Sequence changes in a nanobody against a YcgL domain-containing protein

An aspartate closes a helix on the YcgL domain-containing protein from Gammaproteobacteria, with a glutamate just before it and a glycine opening the loop just after. The pair gives this patch a strong negative charge. The target sequence, possibly one domain of a longer protein, was as follows.

Target: MECVVYRSARKADTYLFVECAGGFSKVPAELLQHLGRLERVMDLDLAARPKLARTDSATVERHLVEDGYYLQLPPPVE

The aspartate is D67 and its neighbor is E66. Around them lie R62, H63, L64 and V65 on the same helix, E30, L31 and H34 on another, L71 on a strand, and K26, P28, G68, Y69 and L73 in loops. The binder was a nanobody, numbered sequentially along its chain.

Starting nanobody: QVQLVESGGGLVQAGGSLRLSCAASGYTSSINFMGWYRQAPGKERELVAGIFFNPEVTYYADSVKGRFTISRDNAKNTVYLQMNSLKPEDTAVYYCAARLRGDPVYNYWGQGTQVTVSS

Computed backbone of the complex, before any changes:
Amino acid sequence: MECVVYRSARKADTYLFVECAGGFSKVPAELLQHLGRLERVMDLDLAARPKLARTDSATVERHLVEDGYYLQLPPPVE
Amino acid sequence: QVQLVESGGGLVQAGGSLRLSCAASGYTSSINFMGWYRQAPGKERELVAGIFFNPEVTYYADSVKGRFTISRDNAKNTVYLQMNSLKPEDTAVYYCAARLRGDPVYNYWGQGTQVTVSS
Repeated sequence: MECVVYRSARKADTYLFVECAGGFSKVPAELLQHLGRLERVMDLDLAARPKLARTDSATVERHLVEDGYYLQLPPPVE
Repeated sequence: QVQLVESGGGLVQAGGSLRLSCAASGYTSSINFMGWYRQAPGKERELVAGIFFNPEVTYYADSVKGRFTISRDNAKNTVYLQMNSLKPEDTAVYYCAARLRGDPVYNYWGQGTQVTVSS
């Protein structure tokens, strides 16, 4: 599965993953408004990368299939 | 399939506070968003505050930021809206809404509860 990773300009260290084919079509408009401007960070093939910085590709893929997006919040400090 | 029951509305003077509750029942396991909308006479229904579930993210309309707080009791499938520093322009019917995972458009709605703020 190929996805695009965006970074929120408004919310520090916050990333939105969406499937390339569907884009933002399944992302609630209120969530997009909460995140503000989104900057494209990278394209990602989940099949080629089983391990990601904060999670694994299976977790991301499950959210993309079930919800249509994956929202990654900053890790808790401490 | 999903039923929503609001409570807590009423009449309050400007500057006062109210707390709204919304309990979800039925097929609740796929709910990933609950929120509060309001509709004043002659106006369109607007989202006031919402909570997305996984991960938990809260949203507030600019007109209520700093005055309203949304919270959730996961064990009871219940969300609350604490409304402080109420103004006459907050007068509206307040509706609870819920969305299921994978559907960013369709809301289940409660019956609405009237909030009236007198000057």

Nothing here was tested at the bench: the structures, and every effect on binding, are a model's predictions. Each design was compared with the current lead, the best design up to that point, which at first was the starting nanobody.

The first design carried F52→V in CDR2. What this swap was predicted to produce, where the target is concerned, was weaker binding. Neither the phenylalanine nor the valine could be placed reliably against the target, so contacts do not explain the result. The lead kept F52.

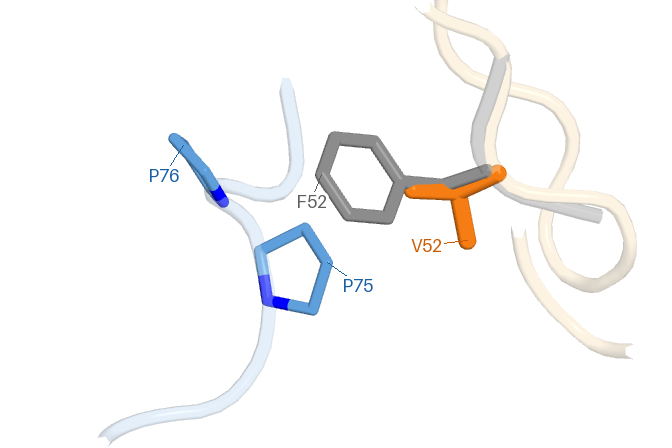
F52→V, with the old side chain in gray, the new one in orange and the target's P75 and P76 in blue. Only one of the repeated predictions is pictured each time, with dashes for its possible hydrogen bonds; only those that persist from model to model count as bonds in the text.

G102→E, in CDR3, was flagged for a possible loss of affinity, again as a prediction. No dependable contacts were available before or after the swap. One inference is that an added negative charge suits an acidic patch poorly. G102 stayed.

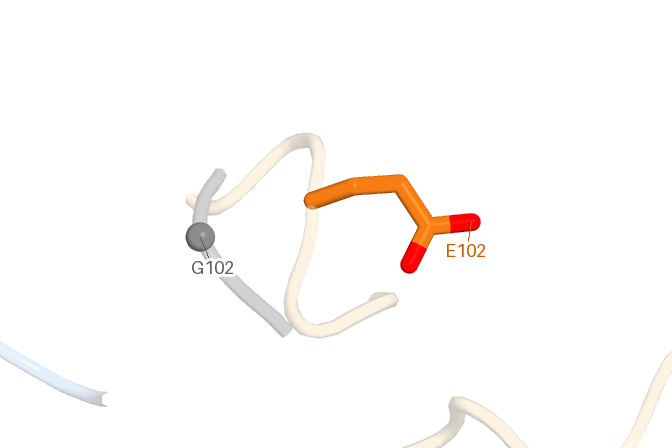
G102→E, with no target residue close enough to be drawn.

Binding with Y59→R, in CDR2, was predicted to worsen. The modelled placement was uncertain for both side chains, leaving the cause open. Y59 remained in the lead.

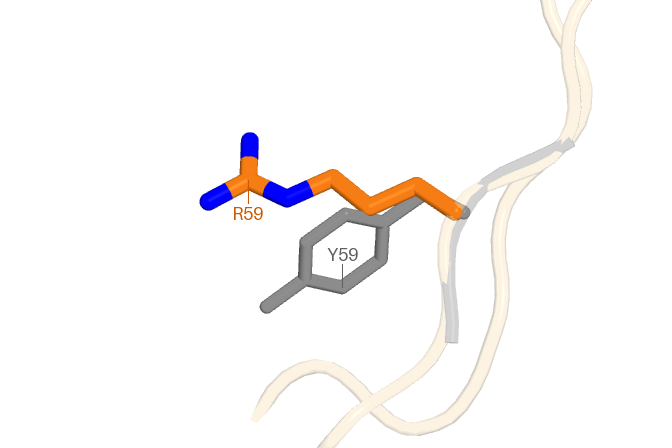
Y59→R, with no target residue close enough to be drawn.

V57→T + T58→E, two neighboring CDR2 swaps, made for probably a worse binder by the model's estimate. Without a trustworthy interface on either side of the comparison, the loss could be neither explained nor assigned to one swap. Both were dropped.

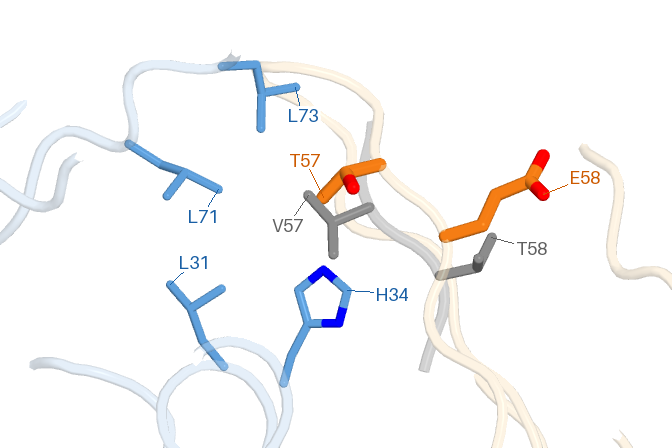
V57→T and T58→E near the target's L31, H34, L71 and L73.

Under Y59→S, predicted affinity for the target went up. The tyrosine had no reliable placement, whereas S59 was modelled with a hydrogen bond to the target's H34 and close contact with it. A small polar side chain may fit beside this histidine better than a bulky tyrosine or a long, charged arginine. Y59→S was carried forward in the new current lead.

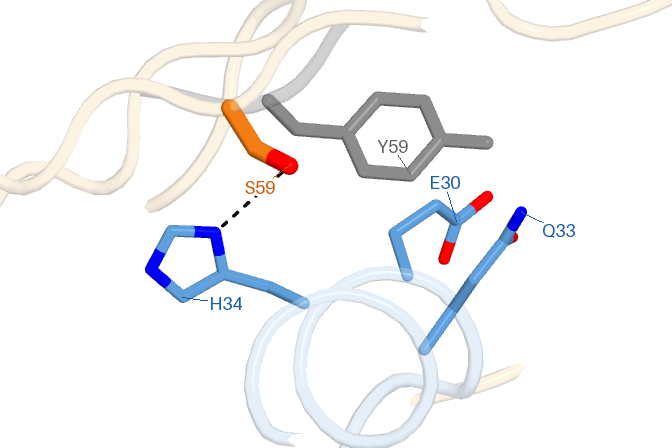
Y59→S near the target's E30, Q33 and H34.

For the F33→Y + P104→F variant, the predicted strength of binding shrank. In the lead, F33 in CDR1 rested against the target's E30, and P104 in CDR3 touched K26, V27 and P28. Neither replacement could be placed with confidence. The pair alone could not show which swap was responsible, and the lead was unchanged.

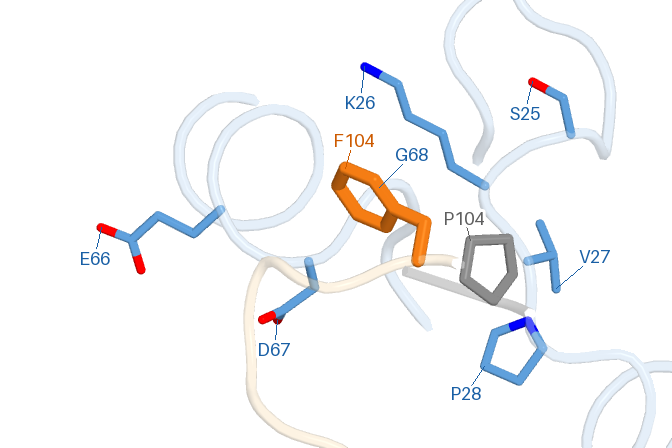
P104→F near the target's S25, K26, V27, P28, E66, D67 and G68.

What F33→Y produced alone, where the target is concerned, was again predicted to be weaker binding. The contact between F33 and E30 was no longer reliably modelled. The two side chains differ only by a hydroxyl, so the added polarity may have been unwelcome here. This design showed that F33→Y was costly by itself, while the effect of P104→F stayed unknown. F33 was kept.

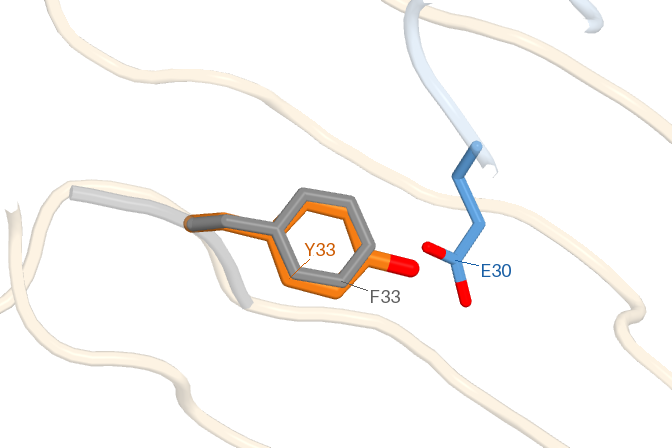
F33→Y near the target's E30.

F52→I + P104→T drew a flag for possible affinity loss in the predictions. F52 had lain against the target's P28, E30 and L31, and P104 against K26, V27 and P28; the new side chains had no dependable contacts. Both swaps altered the surface facing P28, and their effects could not be separated. Neither was retained.

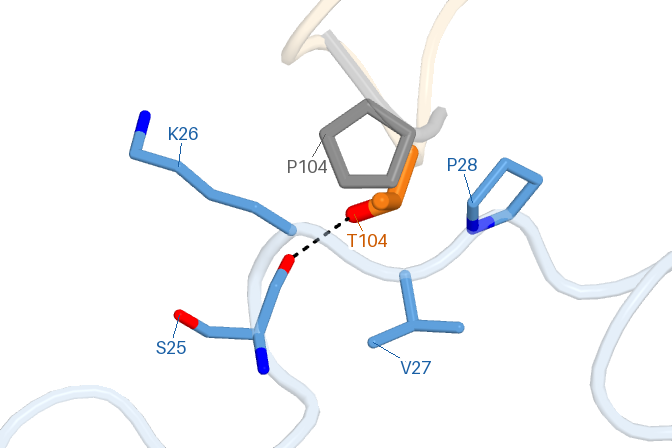
P104→T near the target's S25, K26, V27 and P28.

Binding with F52→L was predicted to worsen. Leucine is greasy like phenylalanine, yet the contacts with P28, E30 and L31 were not reliably reproduced. An aromatic ring may therefore matter here beyond simple hydrophobicity. The current lead still carried F52.

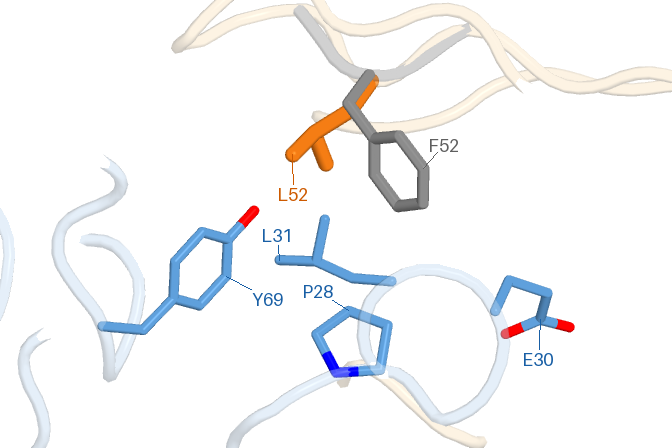
F52→L near the target's P28, E30, L31 and Y69.

G102→L was annotated as probably a neutral change, on predicted binding. G102 had made only slight contact with the target's K26, E66 and D67, while L102 lay against E66 and D67. In exchange, the neighboring R101 lost its contact with E66 and its salt bridge with D67. The gain and the loss may have offset each other. The swap was not carried forward.

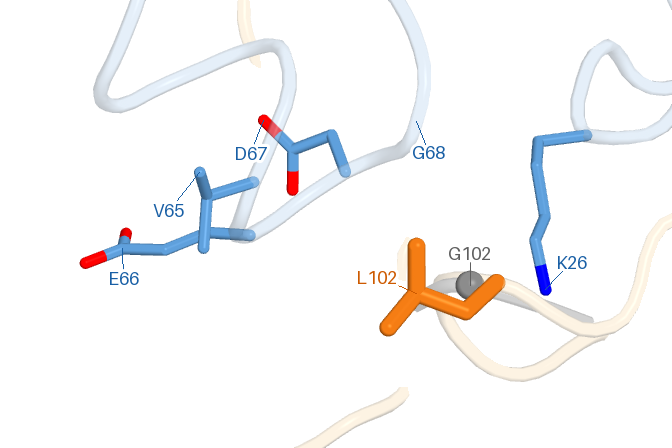
G102→L near the target's K26, V65, E66, D67 and G68.

Under R99→Q + G102→S, predicted affinity for the target went down sharply. R99, in CDR3, had formed a salt bridge with the target's E30, and G102 had only grazed K26, E66 and D67. Neither new side chain was placed reliably. Glutamine has no charge with which to replace the salt bridge, a likely part of the loss, though the swaps were not tested apart. The lead kept both original residues.

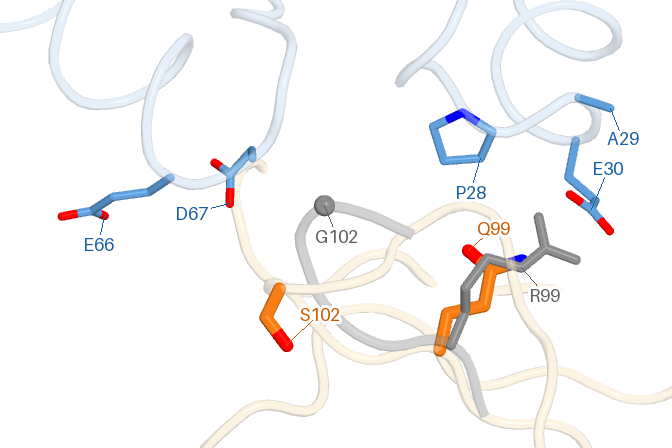
R99→Q and G102→S near the target's P28, A29, E30, E66 and D67.

For the R101→Y variant, the predicted strength of binding shrank by a large margin. R101, also in CDR3, had touched the target's E66 and D67 and formed a salt bridge with D67. Y101 had no dependable contacts. Losing a positive charge beside two acids is the probable reason. R101 was kept.

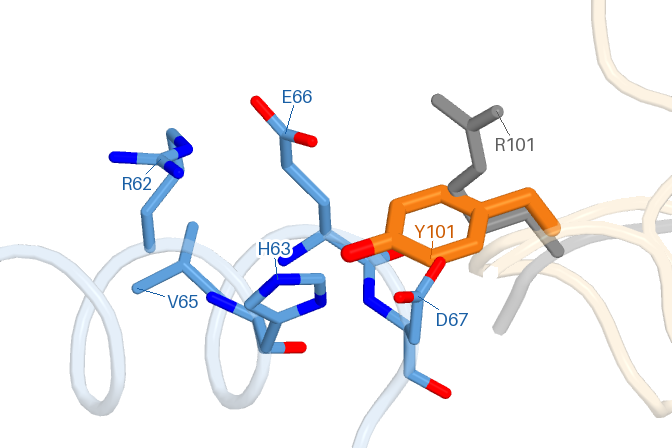
R101→Y near the target's R62, H63, V65, E66 and D67.

What G102→R + P104→F produced, where the target is concerned, was predicted to be tighter binding. R102 lay against the target's E66, with a hydrogen bond between the two backbones. F104 touched K26, D67 and G68, where P104 had touched K26, V27 and P28. Elsewhere, N32 gained a hydrogen bond to D67, R99 a contact with P28 and V105 one with K26, while R101 lost its contact with D67. Arginine's charge is a plausible advantage beside E66, but the credit belongs to the pair. Both swaps entered the new current lead.

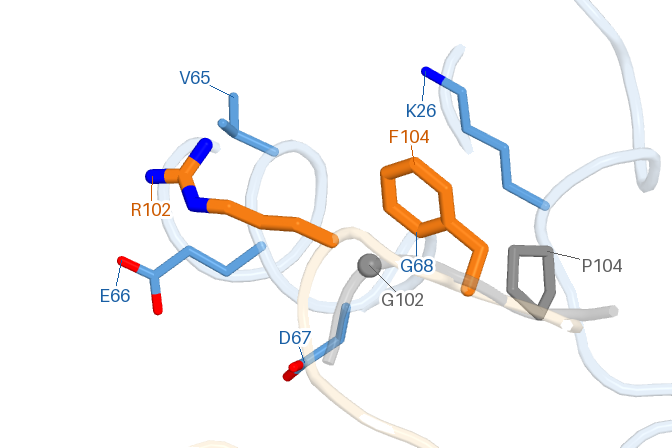
G102→R and P104→F near the target's K26, V65, E66, D67 and G68.

F52→R + F104→I raised a flag for a possible, and large, loss of affinity by prediction. F52 had rested on the target's E30 and L31, and F104 on K26, D67 and G68. Neither new side chain could be placed reliably. Two aromatic rings were removed together, which may explain the size of the drop, but not each swap's share. The lead was unchanged.

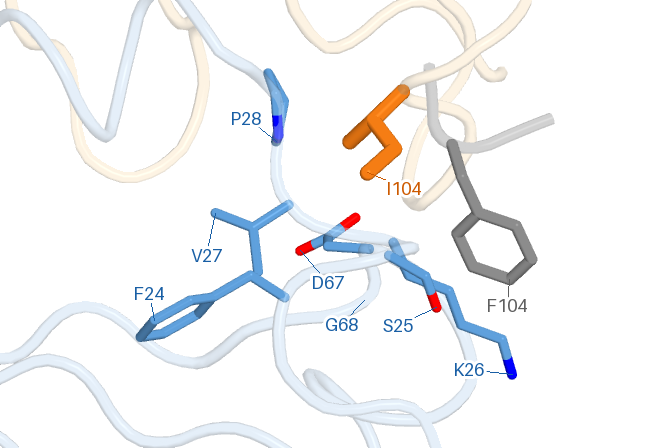
F104→I near the target's F24, S25, K26, V27, P28, D67 and G68.

Binding with F52→I + T58→E was predicted to worsen. I52 still touched the target's L31 but no longer E30. E58 formed a hydrogen bond to H34 through its backbone, where T58 had made only marginal contact. S59 gave up its hydrogen bond and contact with H34 for a hydrogen bond to the backbone of E30 and contact with that residue, which F33 also now touched. The gains evidently did not compensate, perhaps because isoleucine offers no aromatic ring. Neither swap was carried forward.

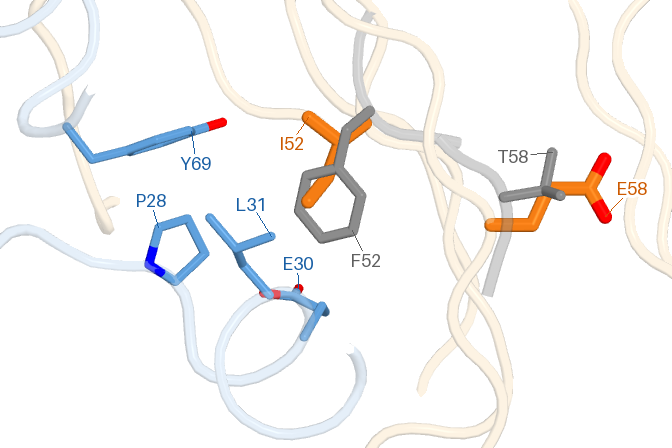
F52→I and T58→E near the target's P28, E30, L31 and Y69.

V57→N + R102→M made for probably a much worse binder, as modelled. V57, in CDR2, had sat against the target's H34 and L73, and R102 against E66, with the backbone hydrogen bond. Both sets of contacts lost their reliable placement. The swaps removed a greasy side chain from one place and a positive charge from another, and either could have contributed. V57 and R102 stayed.

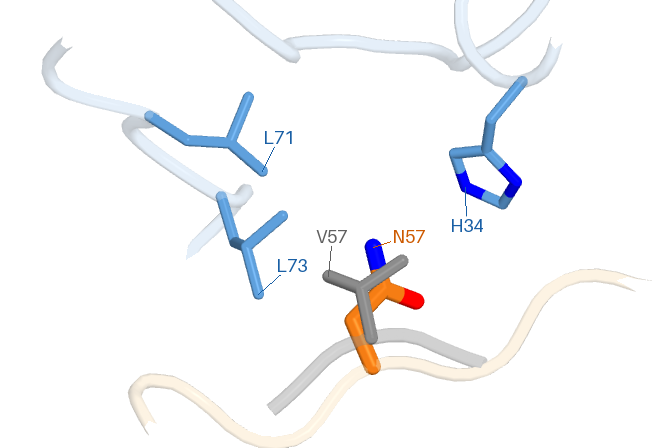
V57→N near the target's H34, L71 and L73.

Under T58→I + F104→L, predicted affinity for the target went down. I58 made the same marginal contact with H34 as T58. L104 touched the target's K26, V27 and P28, giving up D67 and G68. Also lost were the N32 hydrogen bond to D67, the R99 contact with P28 and the backbone hydrogen bond between R102 and E66. The smaller, non-aromatic leucine may have been the main fault, though the pair was not split. The lead kept T58 and F104.

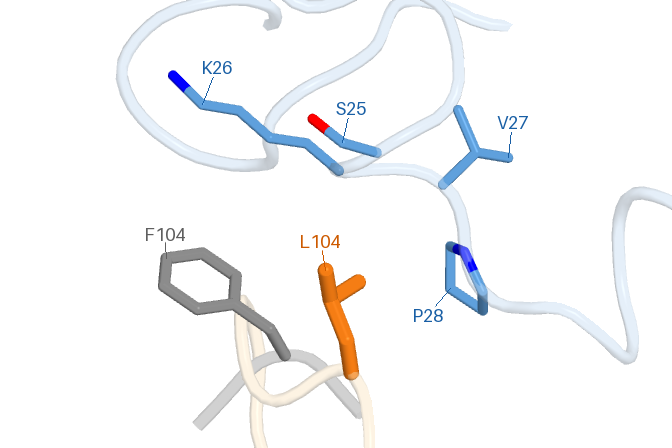
F104→L near the target's S25, K26, V27 and P28.

For the N54→R + N107→Y variant, the predicted strength of binding grew by a large margin. N54, in CDR2, had only brushed the target's H63 and D67; R54 formed salt bridges with E66 and D67, plus a hydrogen bond and close contact with H63. N107, in CDR3, had no steady contact, whereas Y107 both touched E30 and hydrogen-bonded to it. F33 also regained contact with E30. R99 exchanged its salt bridge with E30 for hydrogen bonds to the backbones of K26 and D67, and V105 lost K26. The new opposite charges offer a likely reason, but the two swaps share the credit. Both were carried into the current lead.

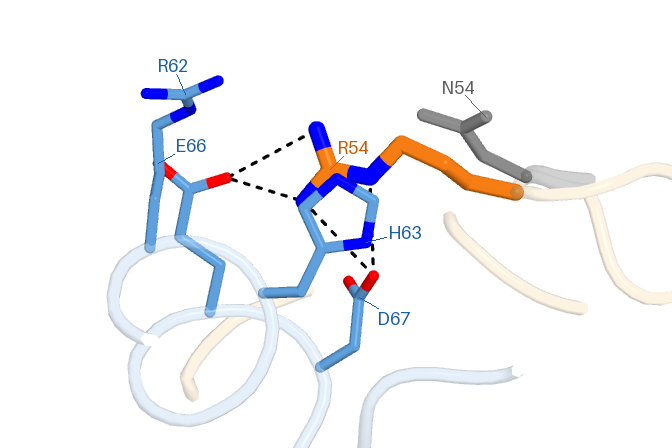
N54→R near the target's R62, H63, E66 and D67.

That design was the best overall, with far stronger predicted binding than the starting nanobody and a confidently modelled interface. It combined Y59→S, G102→R, P104→F, N54→R and N107→Y.

Best design: QVQLVESGGGLVQAGGSLRLSCAASGYTSSINFMGWYRQAPGKERELVAGIFFRPEVTSYADSVKGRFTISRDNAKNTVYLQMNSLKPEDTAVYYCAARLRRDFVYYYWGQGTQVTVSS

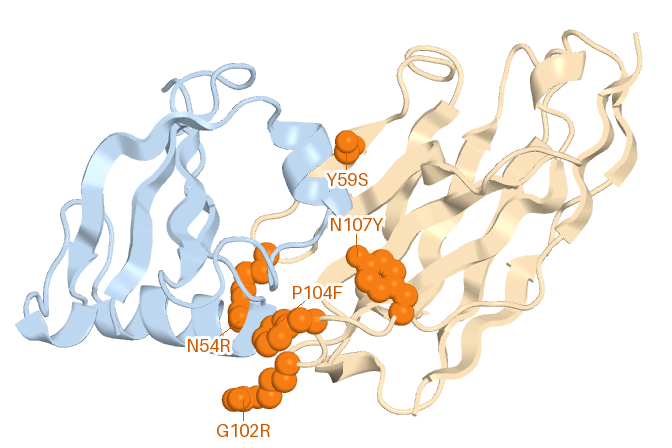
The whole final complex, with the target in pale blue, the binder in pale orange and the side chains that differ from the start as orange spheres.

Taken together, the predictions favor a binder that meets this target's acids with positive charge. Arginines at 54, 101 and 102 paired with E66, and R54 with D67 as well. Only R101 was tested alone, and losing it was costly; the support for R54 and R102 comes from paired swaps. R99 also appears worth keeping, with the same reservation. An acid at 102 was unfavorable, and T58→E appeared only in losing pairs, so added negative charge looks unwise.

The predictions also favor aromatic rings at particular places. Position 52 called for phenylalanine, facing P28, E30 and L31: valine and leucine each failed alone, and isoleucine and arginine failed in pairs. Position 33 favored phenylalanine over even tyrosine. Phenylalanine at 104, near K26, D67 and G68, and tyrosine at 107, beside E30, look useful, though neither was isolated. Beside H34, a small polar serine at 59 was favored over tyrosine or arginine, and a greasy valine at 57 seems best left in place, since both designs that made it polar lost predicted affinity, each with a second swap present.